Client: The site on my target is marked by a phenylalanine in a loop, wedged in sequence between a leucine and a pair of prolines. The target is a DUF1871 family protein from an unclassified Paenibacillus, possibly just one domain of it, and the binder is a nanobody.

Target: MNISYDKVEDVINKWDPINLFPLFPPDEYKKEIDFIANFTKKSNDTKEIANYIYVIFTEHFGETVFDKDRDECLTIANSLLE

Starting nanobody: QVQLQESGGGVVGPGGSLRLACAFSGRTLGIYSVAWFRQTPGEERDFVAAILFAIGRISYGDFVEGRFTITRDNAKNTVNLQMNFLKPEDTADYYCAAAQKLGRGNYDVYWGQGTQVTVSS

The two are predicted to dock like this:
């Protein structure tokens, strides 16, 4: 299964784990989406994708602001492969 | 619960500067982001700038083109918008808004009443 950029964008934007979209523009997750989409060209393993999502959001937003656990990231990774 | 009051609007000539302030008070614990929007009659609000408090992540609308700067002043409980090189097309009502996290899955947004900026020759 080839995960499209548009699929990653749709899933991440609907997830909005930092709750940016009350106030930030709709492309604010572009950096995170770019990194995730590129990673999914190299892996289709849901556990690897979920870990990558967790790491990217933790690195970009910090553990105080990004408060989702690895199980939620796994749910998001599964949504990408649907 | 949270009160927002904008100030600093006014009339200025092209190329001029204004400094807007968004003062917030009341139950301010949990505010994590503040943004500025602008609106002209008959149009939807345009995004101007936003700041995410915890990590200082800032975003600007494309039309800003480096002319505006958003900053947070913790001592005064304000978020400011420094506007330089103002153009007639910057004429609008400017609104601040604050996002507050009240608990898991429970978020609110508060809006100010707006402050008018008029750029005329």
């Amino acid at each position: 299964m080839n995960i499209s950029y548009d699929k990653v964008e749709d899933v991440i934007n609907k997830w909005d784990p930092i709750n940016l979209f009350p106030l930030f523009p709709p492309d604010e997750y572009k950096k995170e989406i770019d990194f995730i989409a590129n990673f999914t060209k190299k892996s289709n393993d849901t556990k690897e994708i979920a870990n990558y999502i967790y790491v990217i959001f933790t690195e970009h937003f910090g553990e105080t602001v990004f408060d989702k656990d690895r199980d939620e990231c796994l749910t998001i990774a599964n949504s990408l492969l649907e | 619960q949270v009160q927002l009051q904008e100030s600093g609007g006014g009339v200025v000539g092209p190329g001029g500067s204004l400094r807007l302030a968004c003062a917030f008070s009341g139950r301010t614990l949990g505010i994590y982001s503040v943004a500025w929007f602008r609106q002209t009659p008959g149009e939807e609000r345009d995004f101007v700038a936003a700041i995410l408090f915890a990590i200082g992540r800032i975003s600007y609308g494309d039309f800003v083109e480096g002319r505006f700067t958003i900053t947070r002043d913790n001592a005064k409980n304000t978020v400011n918008l420094q506007m330089n090189f103002l153009k007639p097309e910057d004429t609008a009502d400017y609104y601040c808004a604050a996002a507050q996290k009240l608990g898991r899955g429970n978020y609110d947004v508060y809006w100010g009443q707006g402050t008018q900026v008029t750029v005329s020759s």

Consultant: That is target Phe24. Numbering runs sequentially along each chain, with no antibody scheme. Every structure here is a model, and every effect on binding is computed from it rather than measured.

In the starting model, the nanobody covers the target loop from Asn19 to Pro25 and reaches the target's helical Glu28 and Phe61. Each variant is compared with its parent, the best design so far.

Client: Up, down, or flat: binding after A50L?

Consultant: Far down, by prediction. Ala50 in CDR2 rests against target Phe24, while the leucine variant finds no reliable pose. There is probably too little room beside that ring for a larger side chain.

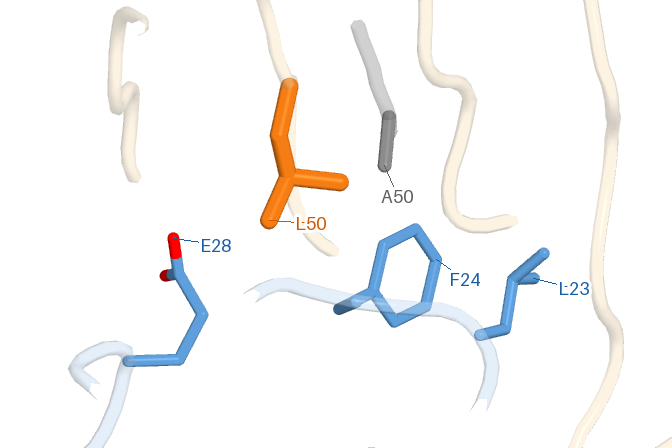
A50L near target Leu23, Phe24 and Glu28, with the old side chain gray, the new one orange and target residues blue. Dashes in these pictures mark polar contacts in a single prediction; the text counts only contacts that most of the models share.

Client: Is Y32P bad news for binding?

Consultant: Yes, the prediction is worse. Tyr32 in CDR1 hydrogen-bonds to target Asn19, including its backbone, whereas proline keeps no steady contact. Proline also restricts the binder's backbone, so this variant alone cannot identify the cause.

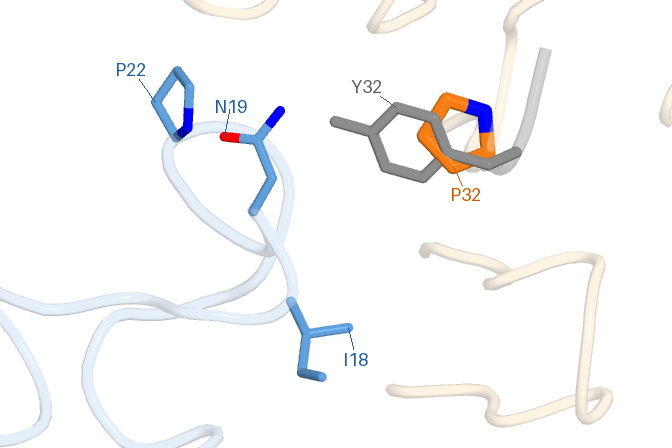
Y32P with target Ile18, Asn19 and Pro22.

Client: What does A54I do to the strength of the complex?

Consultant: It is predicted to strengthen it, and this variant becomes the parent. Ala54 in CDR2 only grazes target Val65. Isoleucine lies against target Thr64 and Val65, plausibly burying more nonpolar surface. Binder Tyr107 also gains a hydrogen bond to target Asn19.

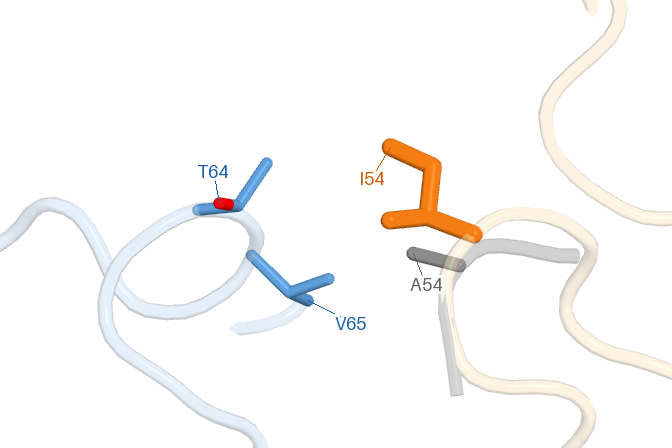
A54I with target Thr64 and Val65.

Client: Does binding go up, down, or stay flat with L52V?

Consultant: Down, in the model. Leu52 in CDR2 spans the target's hydrophobic Leu20, Phe24 and Phe61. Valine retains only Phe61, and the pose shifts, suggesting it is too short to bridge this patch.

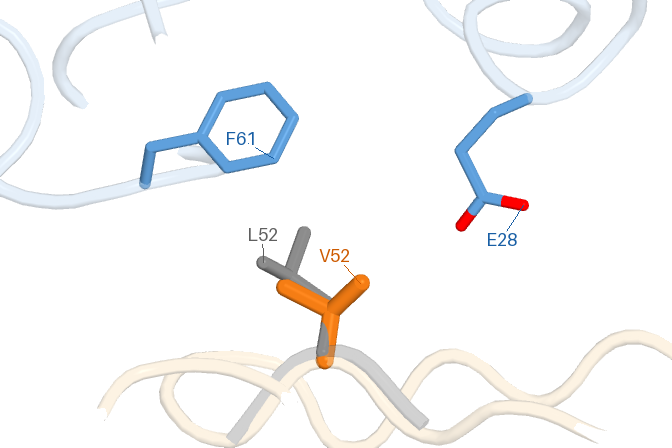
L52V with target Glu28 and Phe61, the old binder overlaid on the new pose.

Client: Would V34A be bad news?

Consultant: No, good news for predicted binding, so it joins A54I in the parent. Either side chain at this CDR1 position scarcely meets target Leu23, but binder Ala97 and Val109 now settle against that leucine. The benefit may be indirect, through the nanobody's own packing. It comes despite binder Arg104 approaching the similarly charged target Lys68.

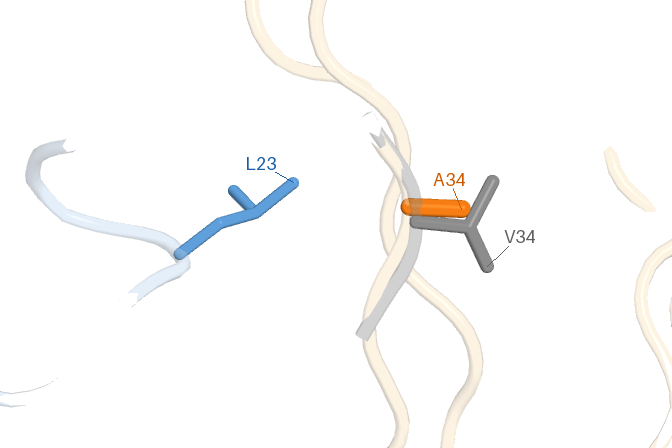
V34A with target Leu23.

Client: How does S59N affect the strength of the complex?

Consultant: It greatly weakens the modelled complex. Ser59 in CDR2 fits against target Phe24 and Pro25 while hydrogen-bonding to target Glu28. Asparagine keeps that bond and Pro25 but loses Phe24, and binder Ile55 and Arg57 leave target Phe61. Compactness seems to matter as well as polarity.

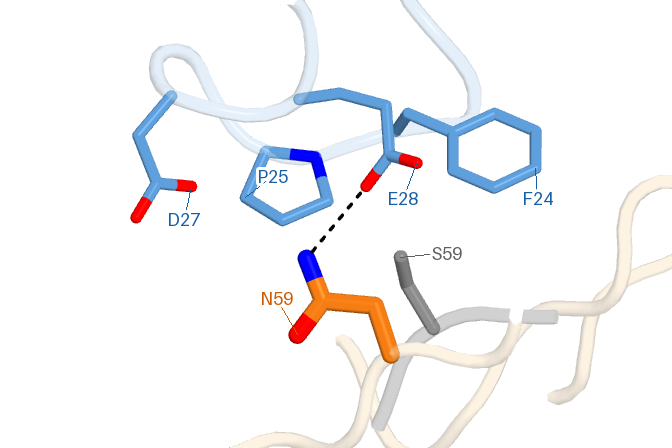
S59N with target Phe24, Pro25, Asp27 and Glu28.

Client: Up, down, or flat for L52A?

Consultant: Predicted binding goes down. Alanine keeps target Phe24 but gives up leucine's contacts with target Leu20 and Phe61. Binder Ile55 picks up target Ile18 and Val65, which apparently does not compensate for the smaller side chain.

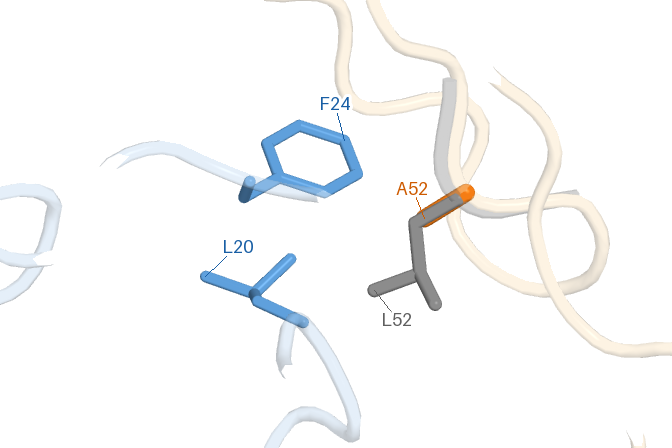
L52A with target Leu20 and Phe24, the old binder overlaid on the new pose.

Client: Does A97P spell bad news?

Consultant: Yes, binding is expected to suffer. At the base of CDR3, alanine and proline both touch target Leu23, so the contacts offer no explanation. Proline may disturb the binder's strand there.

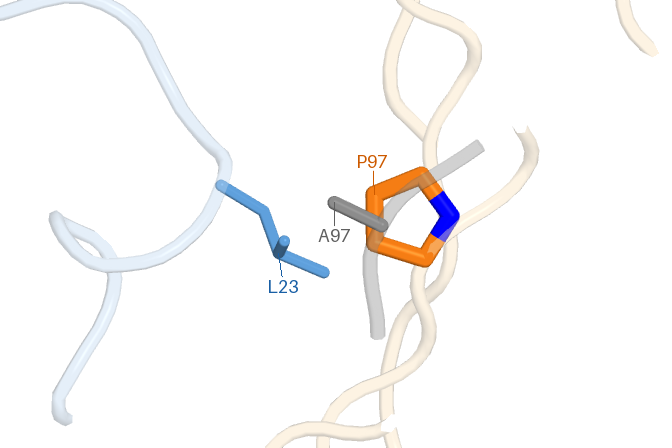
A97P with target Leu23.

Client: What does L52W do to the complex?

Consultant: It weakens it sharply, by prediction. Tryptophan keeps target Phe24, reaches target Val65 and hydrogen-bonds to the backbone of target Ile18, but lacks leucine's contacts with target Leu20 and Phe61. The large ring probably cannot sit where leucine does.

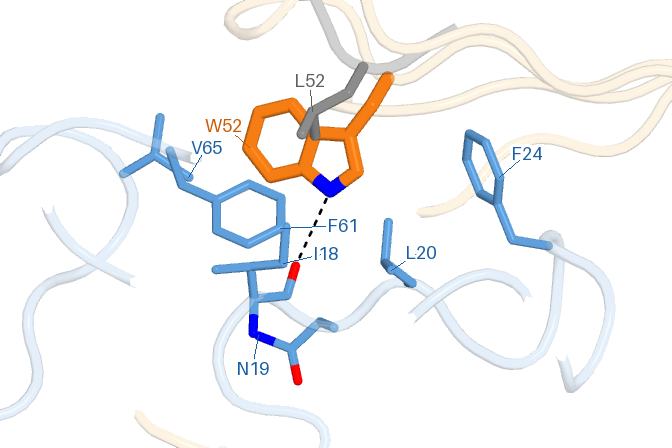
L52W with target Ile18, Asn19, Leu20, Phe24, Phe61 and Val65.

Client: Binding after Y32I: up, down, or flat?

Consultant: About flat in the prediction, so the parent stays. Isoleucine loses tyrosine's hydrogen bond to the backbone of target Asn19 and merely brushes that residue and target Ile18. The bond looks dispensable, which points toward backbone restriction as proline's problem.

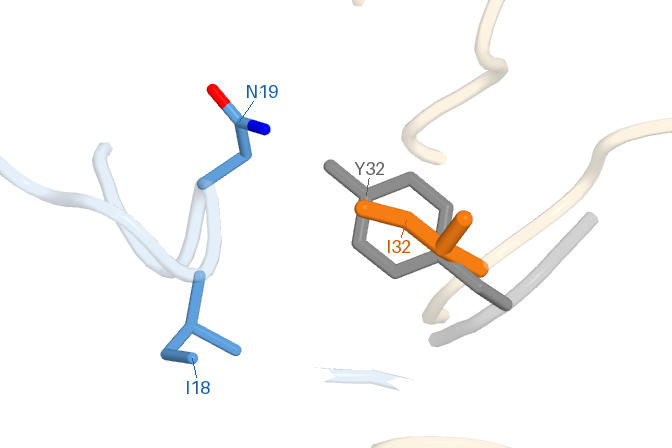
Y32I with target Ile18 and Asn19.

Client: Is I51D bad news for the binder?

Consultant: Yes, very bad for computed binding. Both residues hardly touch target Phe24, yet binder Leu52 loses target Phe61 and binder Ser59 loses target Pro25. Ile51 usually faces a nanobody's core, so a charge there could unsettle CDR2.

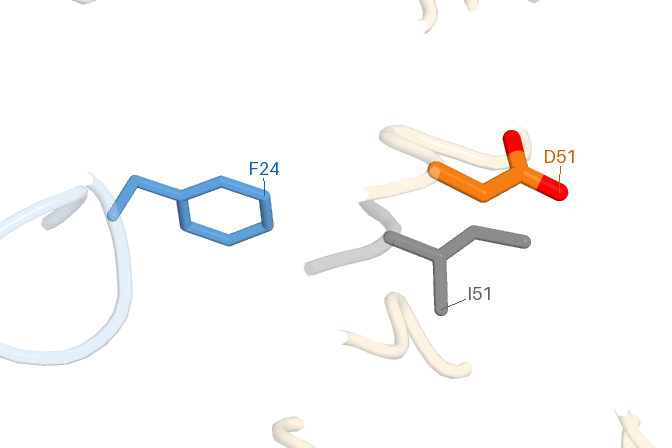
I51D with target Phe24.

Client: What happens to the strength of the complex with R57T?

Consultant: Predicted strength falls steeply. Arg57 in CDR2 forms salt bridges with target Glu28 and Glu32, hydrogen-bonds to the Glu28 backbone and leans on target Phe61. Threonine only meets target Phe24. It likely lacks both the reach and the charge for this acidic edge.

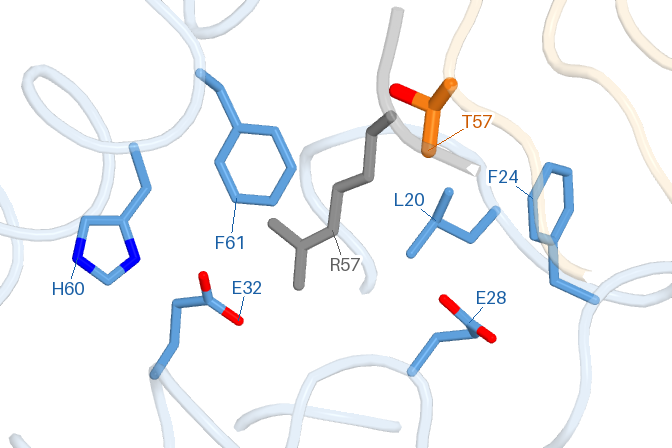
R57T with target Leu20, Phe24, Glu28, Glu32, His60 and Phe61.

Client: Is it up, down, or flat with L52F?

Consultant: Far down, as modelled. Phenylalanine keeps target Phe61 but trades target Leu20 and Phe24 for Ile18 and Val65. With smaller and aromatic replacements all falling short, leucine's size and shape appear to matter more than hydrophobicity alone.

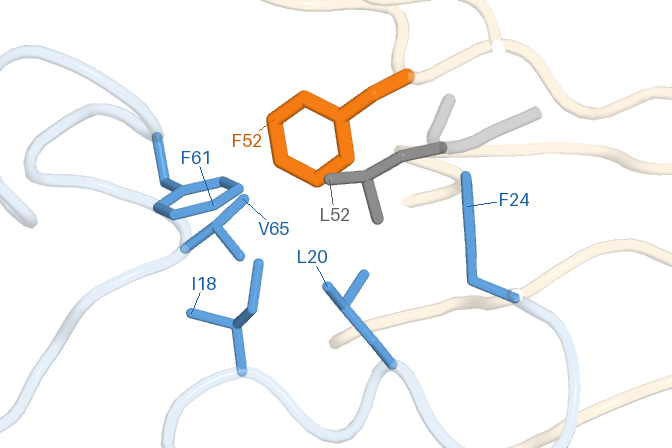
L52F with target Ile18, Leu20, Phe24, Phe61 and Val65.

Client: Is A50L bad news on the parent that carries A54I and V34A?

Consultant: Yes, the prediction is again much worse. Alanine's contact with target Phe24 gives way to no dependable pose, so those mutations do not seem to relieve the crowding.

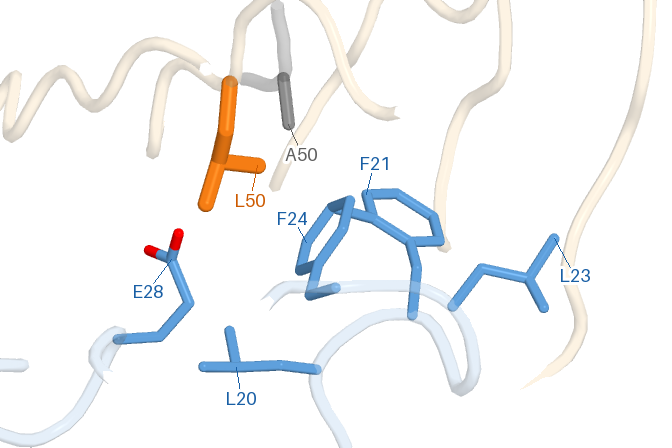
A50L with target Leu20, Phe21, Leu23, Phe24 and Glu28.

Client: What does A99I do to the strength of the complex?

Consultant: It is expected to weaken it greatly. Ala99 in CDR3 only skims target Leu23 in this parent. Isoleucine presses against it, but binder Ala97 loses that leucine and binder Leu52 loses target Leu20. Branching close to the backbone may push the target loop out of place.

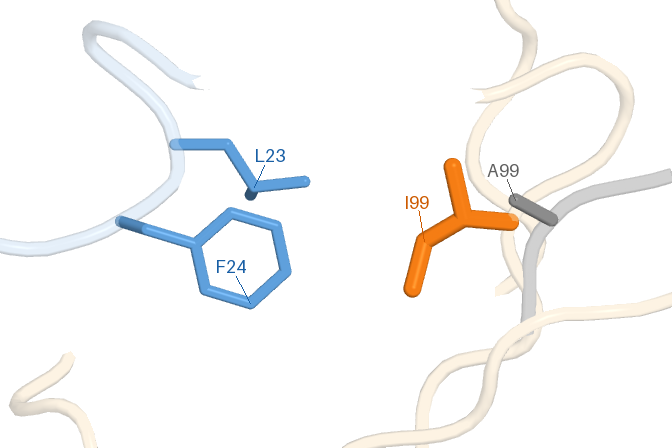
A99I with target Leu23 and Phe24, the old binder overlaid on the new pose.

Client: Up, down, or flat after Y32T?

Consultant: Essentially flat by prediction, and the parent is unchanged. Threonine makes no lasting target contact, so tyrosine's bond to the backbone of target Asn19 again appears to contribute little.

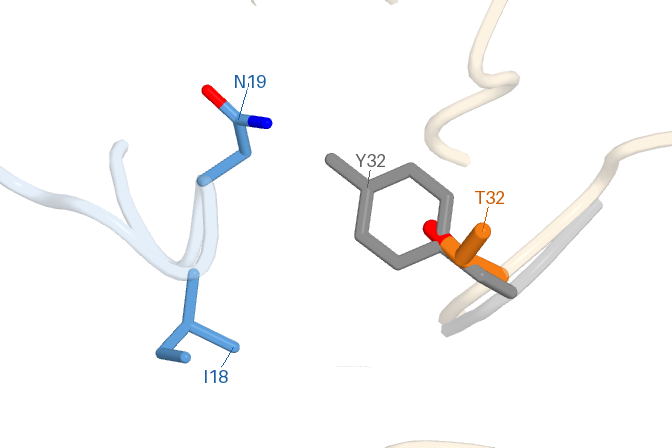
Y32T with target Ile18 and Asn19.

Client: Is A99K bad news for binding?

Consultant: No, it is good news in the model, and this variant becomes the parent. Where alanine just grazes target Leu23, lysine lies along target Asn19 and hydrogen-bonds to the backbones of Asn19 and Phe21. Unlike isoleucine, it is unbranched and flexible, which probably lets its amino group reach the loop's carbonyls. The gain comes even though binder Leu52 loses target Leu20 and Phe61.

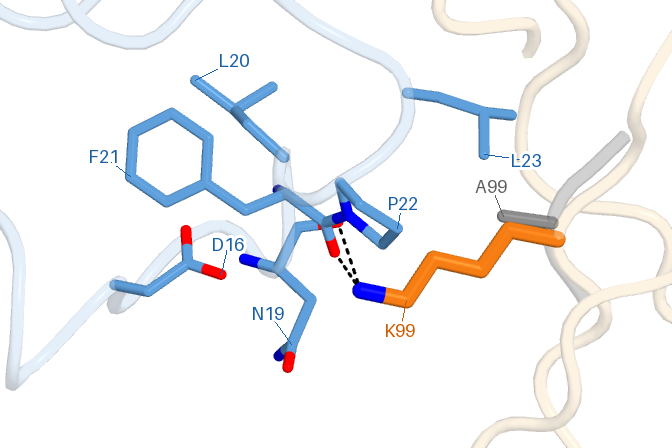
A99K with target Asp16, Asn19, Leu20, Phe21, Pro22 and Leu23.

Client: And what does A34P do to the complex?

Consultant: It severely weakens the predicted complex. Alanine's faint contact with target Leu23 disappears and the pose shifts. Binder Tyr32 loses target Ile18 and Asn19, and binder Ala35 leaves target Leu23. Proline probably distorts the strand that positions these neighbors.

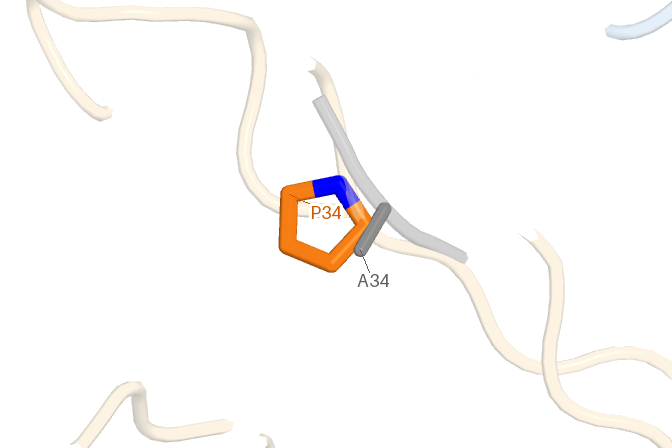
A34P, the old binder overlaid on the new pose, with no target residue close enough to draw.

Client: Which design comes out best overall?

Consultant: The one carrying V34A, A54I and A99K. Its predicted binding is far better than the starting nanobody's, and its interface is modelled with confidence.

Final nanobody: QVQLQESGGGVVGPGGSLRLACAFSGRTLGIYSAAWFRQTPGEERDFVAAILFIIGRISYGDFVEGRFTITRDNAKNTVNLQMNFLKPEDTADYYCAAKQKLGRGNYDVYWGQGTQVTVSS

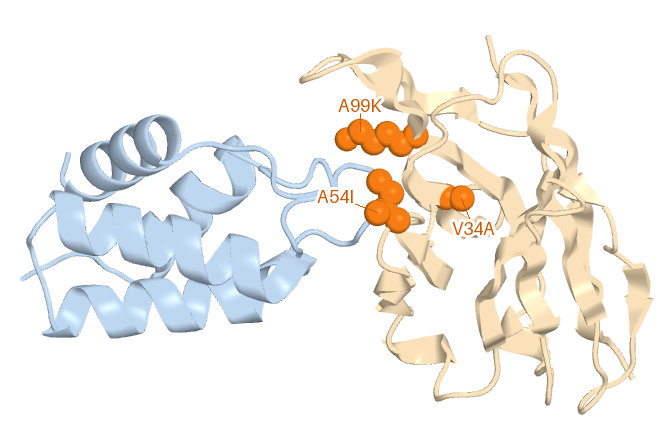
The final complex, with the target pale blue, the binder pale orange and side chains that differ from the start as orange spheres.

Client: So what does this target want from a binder?

Consultant: The predictions favor a close fit around target Leu23 and Phe24. Binder Ala35, Phe37 and Ala97 cradle the leucine, while Ala50, Leu52 and Ser59 meet the ring. That argues for small side chains at binder positions 50 and 59, leucine at 52, and alanine in the supporting position 34. Nearby, binder Ile54 and Ile55 supply nonpolar cover for target Val65, with Ile55 also on Phe61.

Around this center, the models favor long, positive side chains: binder Arg57 for target Glu28, and Lys99 for the backbone of target Asn19 and Phe21. Binder Lys101 and Arg104 pair with target Asp67, although no variant tests them. Binder position 32 appears more forgiving, accepting isoleucine or threonine in the parent tested.

For predicted binding, the things to avoid in the binder are extra bulk at 50 or 59, smaller or aromatic residues at 52, aspartate at 51, a short neutral residue at 57, isoleucine at 99, and proline at 32, 34 or 97.